The target is a DsrE/DsrF-like family protein from Clostridiales Family XVII. Incertae Sedis.

Target sequence: MVLRNIVNLMHEMPDLFIELVVHGAGLSLAVATETTLKDEIADLQDKGVTIAVCQNTMQAQNLTASDLLPGMTMVRAGIAEIVRRQQEGFSYVKP

Starting minibinder sequence: SPPTRMMILLVKLKPAPGESPAERQEAIRKLVRLLVAFFMEAFGMSRKEALARFREAVGPDKLGAVEELIARDNQ

Backbone model:
Amino acid sequence: MVLRNIVNLMHEMPDLFIELVVHGAGLSLAVATETTLKDEIADLQDKGVTIAVCQNTMQAQNLTASDLLPGMTMVRAGIAEIVRRQQEGFSYVKP
Amino acid sequence: SPPTRMMILLVKLKPAPGESPAERQEAIRKLVRLLVAFFMEAFGMSRKEALARFREAVGPDKLGAVEELIARDNQ
């Protein structure tokens, strides 16, 4: 679904920096024992996509880095990461 | 699915060595077209909804490309 569409975007335009910020209930996508998307996430990471996980959400759910799929980037707060990246020239895309 | 709607995509076009300002703008127009199509397919939005959402989200370097697509659609 969304992850497959990201792969398609990268095929059409391979010169992109891409970061996914996972927040709220979406954190389950990054939790090793809960996710159904392990292989898709690994494929994106192999293609250079950064997967960022909100530490505030992890703390609220009593999760640590060892609970996550490997290769995750931990950021203190998702909103702060979005603001920081926009200042670096990233475009923000949310449904 | 609800979990994938809790993802935020951050996208930046890599600078190409020696690109002119005109080449950069053309690449930005292409990126905007592809991102609009991405919104429509990944999130099930109409083109009009995607353009409106994207107009609110992009920085000044991409806003011109979004406004061009909106103007073209209104013709």

All structures and outcomes described here are computed predictions rather than measurements, and real binding may differ.

## Mutant 1: P3I and M6G

The mutations P3I and M6G lie in helix 1 of the binder. P3 rests against target L29, while M6 hydrogen-bonds to target H23 and lies along target H23, G24 and G26. The mutant is predicted to bind much more tightly and becomes the parent sequence, on which further mutations are made.

I3 only grazes target A25, G26 and S28, and G6 keeps just the backbone hydrogen bond to target H23. These sparser contacts do not explain the gain. The binder may settle differently, since its L35 and F43 now reach target V93, but neither mutation can be credited alone.

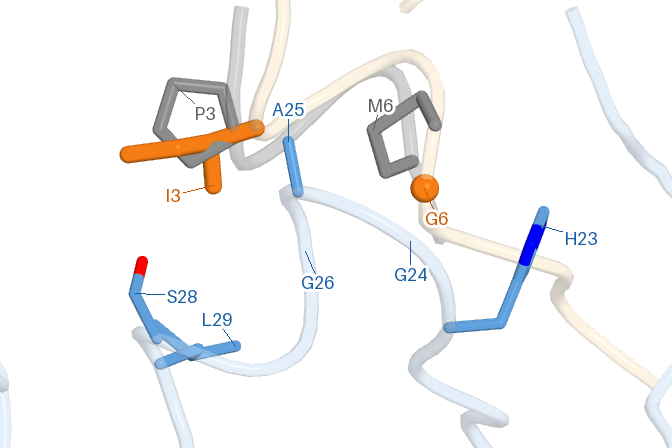
P3I and M6G beside target H23, G24, A25, G26, S28 and L29, with old side chains gray, new ones orange and target residues blue. Throughout, dashed lines are the polar contacts of just the one model drawn; the discussion ignores those that don't recur across predictions.

## Mutant 2: L34H and R53E

L34H replaces a helix 2 leucine that touches target L9, E12 and M13. R53E replaces a helix 3 arginine that hydrogen-bonds to the backbone of target K94 and P95. The predicted effect is strongly negative, and the parent sequence is kept.

H34 loses target L9, and E53 makes no lasting contact, even though its charge might seem to suit target K94. Both a more polar side chain on a hydrophobic patch and the loss of arginine's hydrogen bonds could contribute.

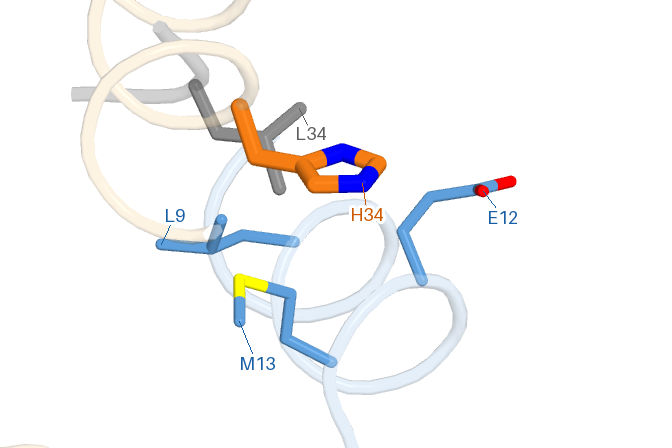
L34H with target L9, E12 and M13.

## Mutant 3: I3E and K14P

I3E puts a charge where isoleucine brushes target A25, G26 and S28. K14P alters a loop lysine that touches target D15, L16 and F17 and shares a backbone hydrogen bond with that aspartate. This mutant is expected to be a weaker binder and is set aside.

E3 contacts target M1 instead. P14, which has no backbone NH to donate, loses the hydrogen bond and touches only target F17. Either change could be responsible, as this pair alone cannot separate them.

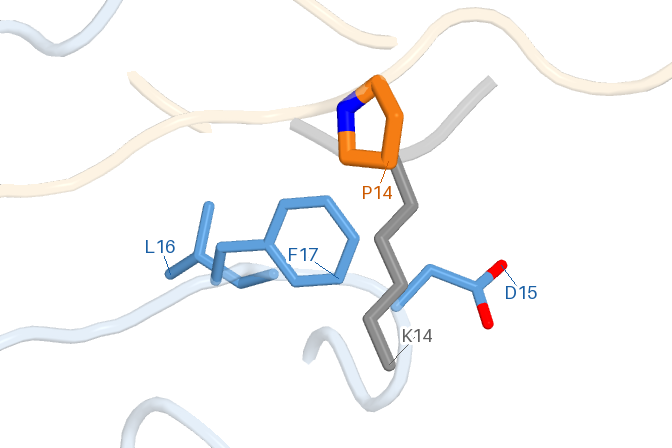
K14P with target D15, L16 and F17.

## Mutant 4: K14P and A57T

K14P again removes the lysine lying against target D15, L16 and F17, now together with A57T, at a helix 3 alanine touching target Y92. The combination is predicted to bind better, and both mutations enter the parent sequence.

P14 again touches only target F17, while T57 stays against target Y92 and may offer its ring more surface. Proline is evidently acceptable in this setting, which casts suspicion on I3E in the previous mutant, although the source of the present gain remains unresolved.

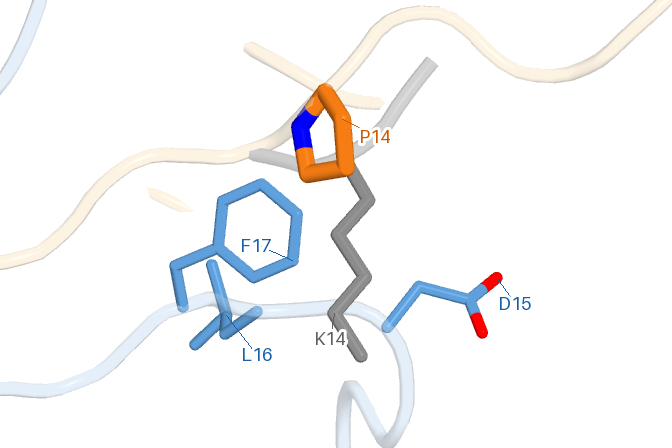
K14P beside target D15, L16 and F17.

## Mutant 5: F39A

F39A removes an aromatic ring from helix 2, where it presses against target V93. The predicted effect is positive, so A39 is carried forward.

Alanine hardly reaches target V93, but the binder's strand gains contacts: L9 with target V93, L10 with target F90 and V11 with target L16. Some helix contacts disappear, including that of binder M45 with target P95. A plausible reading is that the bulky ring keeps the strand from seating closely.

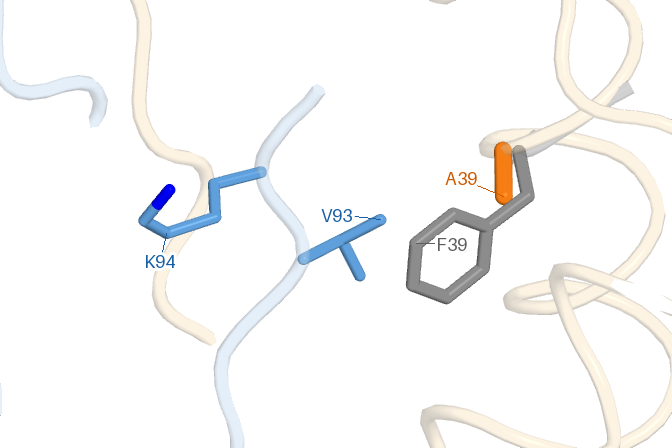
F39A with target V93 and K94.

## Mutant 6: R5E and L31V

R5E reverses a helix 1 charge at the fringe of target H23 and P95, and L31V shortens a helix 2 leucine lying on target M13 and L16. Predicted binding is essentially unchanged, and the parent sequence stands.

E5 rests against target P95, and V31 keeps both of leucine's partners. A smaller hydrophobic residue appears sufficient at position 31.

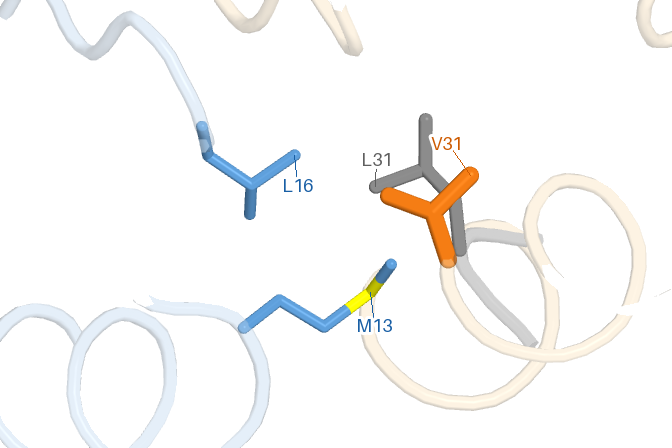
L31V with target M13 and L16.

## Mutant 7: K12M

K12M changes a strand lysine that contacts target F17, E88, G89 and F90 and hydrogen-bonds to the backbones of the first two. The mutant is expected to bind about as well as the parent sequence and is not adopted.

M12 loses target E88 but preserves the other contacts, including backbone pairing with target F17. The backbone and the long nonpolar stem of lysine probably matter more here than its charged tip.

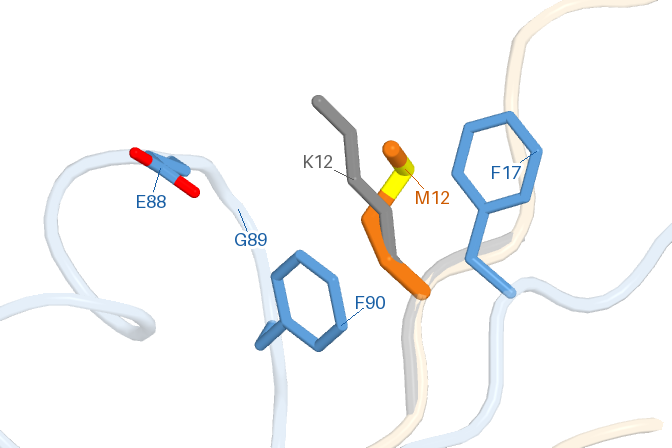
K12M with target F17, E88, G89 and F90.

## Mutant 8: A39Y

A39Y places an aromatic ring where alanine only skims target V93. This mutant is predicted to bind more weakly, so alanine stays.

Y39 packs against target V93, and the strand contacts that binder L9, L10 and V11 gain with F39A are lost again. Phenylalanine and tyrosine thus behave alike, supporting the inference that bulk at position 39 makes a local contact at the expense of the strand's fit.

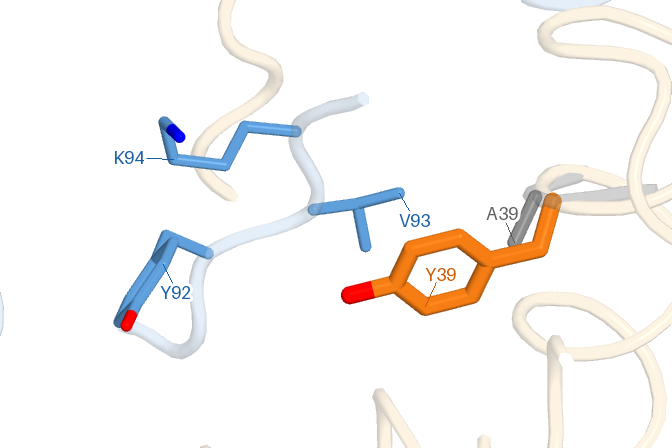
A39Y with target Y92, V93 and K94.

## Mutant 9: V11Y and F38N

V11Y enlarges a strand valine that touches target L16 and pairs with the backbone of target S91. F38N replaces a helix 2 ring lying on target N5 and I6. The result is expected to be a much weaker binder, and neither mutation is kept.

Y11 retains the backbone bond but lies against target S91 and Y92 instead of L16. N38 has only glancing contact with the target helix. Both sites lose hydrophobic packing, a likely cause, though their shares are unknown.

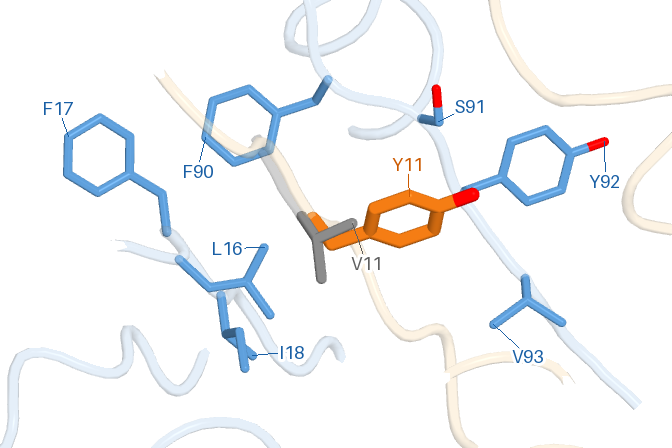
V11Y among target L16, F17, I18, F90, S91, Y92 and V93.

## Mutant 10: P2V and I8L

P2V alters a helix 1 proline that grazes target A25 and G26. I8L reshapes a strand residue that pairs with the backbone of target V21 and touches target V21, H23, G78, I82 and K94. The predicted effect is neutral, leaving the parent sequence in place.

V2 meets target A25. L8 loses target H23 and G78 but keeps the rest, suggesting that an aliphatic side chain of equal size fills the site adequately.

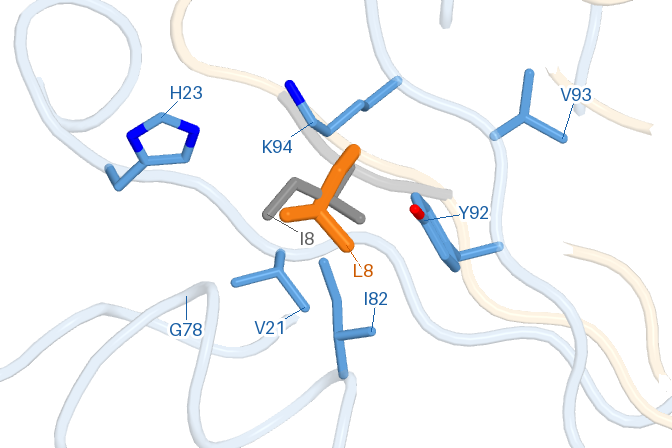
I8L among target V21, H23, G78, I82, Y92, V93 and K94.

## Mutant 11: I3A and F54L

I3A trims the isoleucine near target A25, G26 and S28, while F54L replaces a helix 3 ring touching target V93. The mutant is predicted to bind neither better nor worse and is not carried forward.

A3 makes the same light contacts as isoleucine, and L54 only brushes target Y92 and V93. Neither large side chain seems essential, although a new backbone hydrogen bond between binder T57 and target Y92 may offset a loss.

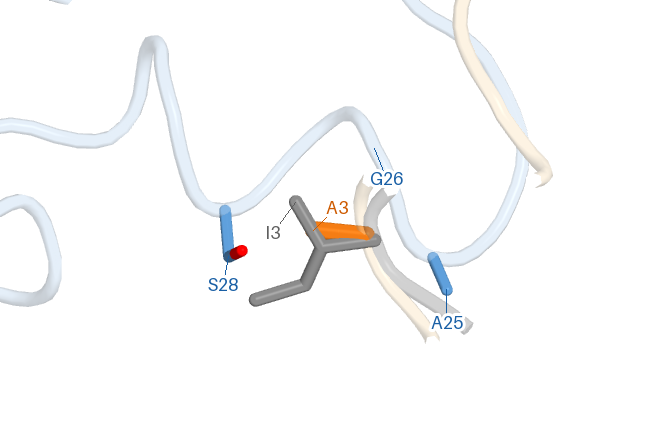
I3A with target A25, G26 and S28.

## Mutant 12: F38D and R53P

F38D puts an acid in place of the ring on target N5 and I6, and R53P removes the arginine bonded to the backbone of target K94 and P95. Far weaker binding is predicted, and the parent sequence is retained.

D38 touches only target N5, while P53 has no stable partner and may also distort helix 3. Positions 38 and 53 have each now appeared in separate, heavily penalized pairs, which suggests that they matter without isolating either.

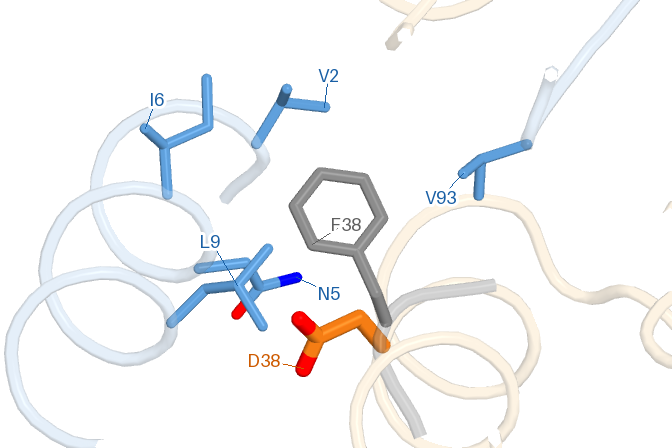
F38D with target V2, N5, I6, L9 and V93.

## Mutant 13: A27N and L31F

A27N and L31F both lie in helix 2, where A27 scarcely reaches target M13 and L31 sits on target M13 and L16. No appreciable change in binding is expected, and the parent sequence stays.

N27 remains peripheral, and F31 keeps the same partners as leucine. This patch seems able to accommodate a ring as well as the smaller valine.

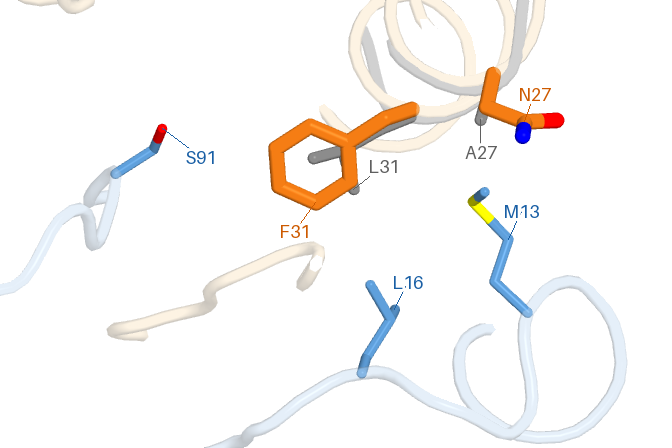
A27N and L31F with target M13, L16 and S91.

## Mutant 14: G6H

G6H adds a side chain to a residue whose only contact is a backbone hydrogen bond with target H23. The mutant is predicted to bind about as tightly as before, so glycine remains.

H6 keeps that bond and adds contacts with target H23, G24 and A25, to no evident benefit. The position probably works mainly through its backbone, and the gain in mutant 1 is unlikely to reflect a strict need for glycine.

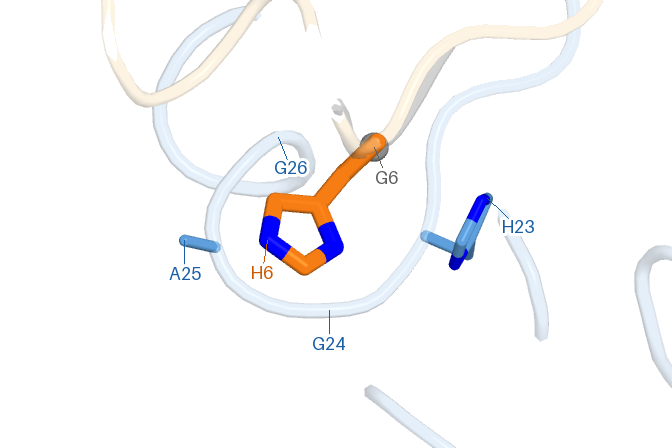
G6H with target H23, G24, A25 and G26.

## Mutant 15: R5K and V11G

R5K exchanges basic residues at the edge of target H23 and P95. V11G removes the strand side chain that touches target L16. The mutant is predicted to bind much worse and is discarded.

K5 forms a hydrogen bond with target K94. G11 still pairs with target S91 but loses target L16, and nearby binder L9 loses its packing against target I6 and V93. Since position 5 accepts even glutamate in mutant 6, V11G is the likelier cause: glycine may both leave a gap and loosen the strand.

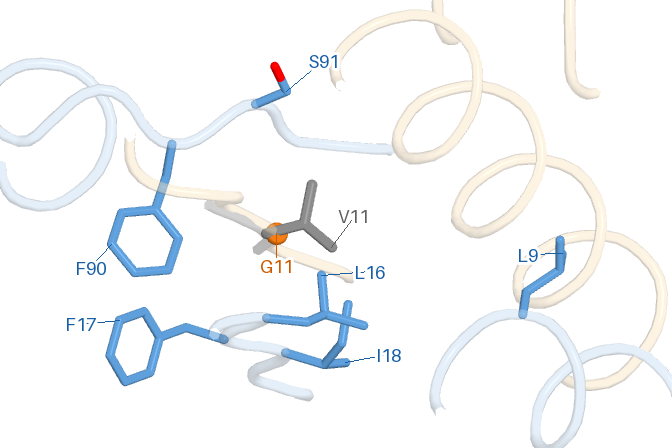
V11G among target L9, L16, F17, I18, F90 and S91.

## Mutant 16: L31M

L31M substitutes a flexible, unbranched side chain for the leucine on target M13 and L16. The predicted effect is negligible, and leucine is kept.

M31 touches both target residues, as valine and phenylalanine do. Hydrophobic side chains of quite different shapes appear interchangeable here.

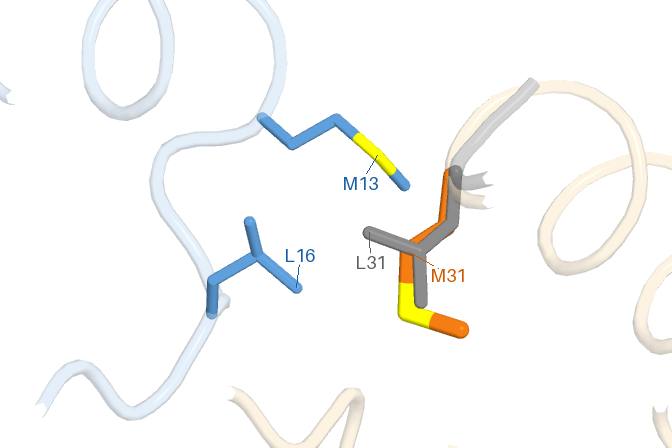
L31M with target M13 and L16.

## Mutant 17: A27E and E41M

A27E and E41M change helix 2 residues that lightly touch target M13 and N5, respectively. This mutant is expected to be a comparable binder and does not replace the parent sequence.

E27 makes fuller contact with target M13, while M41 remains marginal. Both positions probably lie too near the rim for their charge to matter much.

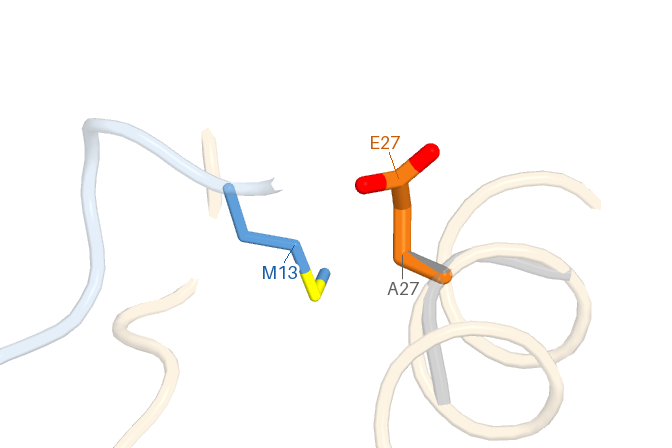
A27E with target M13.

## Mutant 18: I3L and K30R

I3L changes the residue skirting target A25, G26 and S28. K30R replaces a helix 2 lysine that touches target E12 and M13 and hydrogen-bonds to the backbone of the former. Predicted binding stays about level, and neither mutation is adopted.

L3 rests on target G26. R30 keeps the hydrogen bond and forms a salt bridge with target E12, but loses lysine's packing. The changes may cancel, and exposed salt bridges often add little because water competes for both charges.

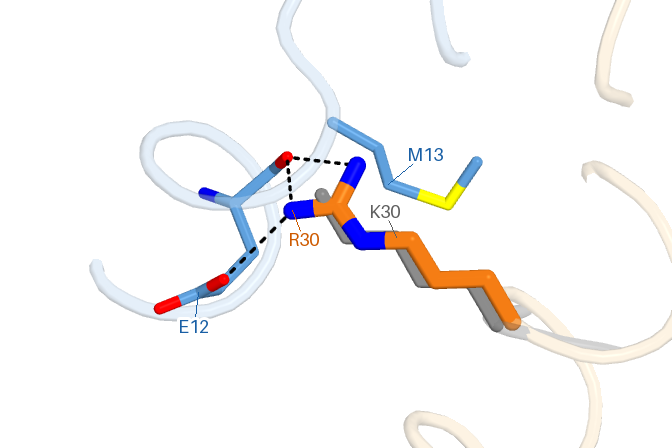
K30R with target E12 and M13.

## Mutant 19: I8V and A39F

I8V shortens the strand residue nestled among target V21, H23, G78, I82 and K94. A39F restores the original ring where alanine just reaches target V93. The predicted effect is strongly negative, so the parent sequence is unchanged.

V8 keeps its backbone bond but packs only against target I82 and Y92. F39 meets target V93, while binder L9 and V11 lose their packing against target V93 and L16, respectively. The ring is already disfavored by the comparison in mutant 5, and poorer filling at position 8 may add to the penalty.

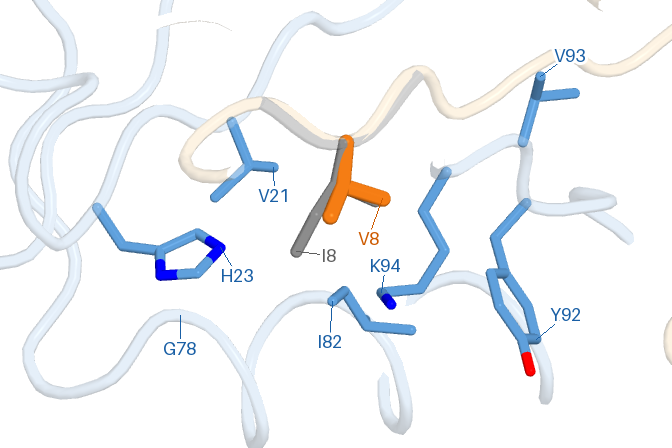
I8V among target V21, H23, G78, I82, Y92, V93 and K94.

## The resulting design

The best design is mutant 5, which carries P3I, M6G, K14P, F39A and A57T. It is predicted to bind much more tightly than the starting sequence, and its interface is modelled with confidence.

Final sequence: SPITRGMILLVKLPPAPGESPAERQEAIRKLVRLLVAFAMEAFGMSRKEALARFRETVGPDKLGAVEELIARDNQ

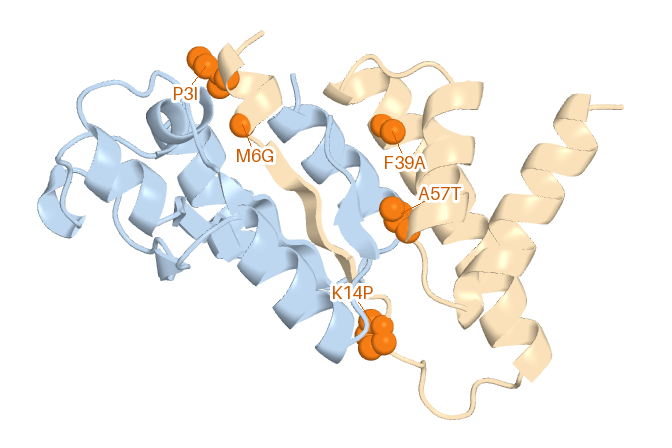
The whole final complex, with the target pale blue, the binder pale orange and side chains that differ from the start as orange spheres.

## What the predictions favor

The predictions favor a binder whose residues 8 to 12 form a strand that pairs with target F17, E19 and V21 on one side and target S91 and V93 on the other. Backbone bonds alone seem insufficient, since they persist in several poorly ranked mutants. The favored strand has isoleucine or leucine at position 8 and valine at 11, with lysine or methionine at 12. Binder L9 and L10 also supply hydrophobic contacts, though no alternatives are tested.

Around the strand, the better designs keep binder L34 and F38 against the target helix that bears N5, I6 and L9, and binder R53 within reach of the backbone of target K94 and P95. Evidence for these comes from paired mutations. The clearest single preference is for alanine over an aromatic ring at binder position 39. The pairs I3 with G6 and P14 with T57 are favored as well, although position 3 also accepts alanine or leucine, and position 6 histidine. Position 31 takes varied hydrophobic residues, and the changes tried at 2, 27, 30 and 41 make little predicted difference.

The predictions argue against phenylalanine or tyrosine at binder position 39. With less certainty about each individual mutation, they also disfavor glycine or tyrosine at 11, polar replacements at 34 and 38, loss of arginine at 53, glutamate at 3 and possibly valine at 8. Added contact appears to be worth little if it disturbs the fit of the central strand.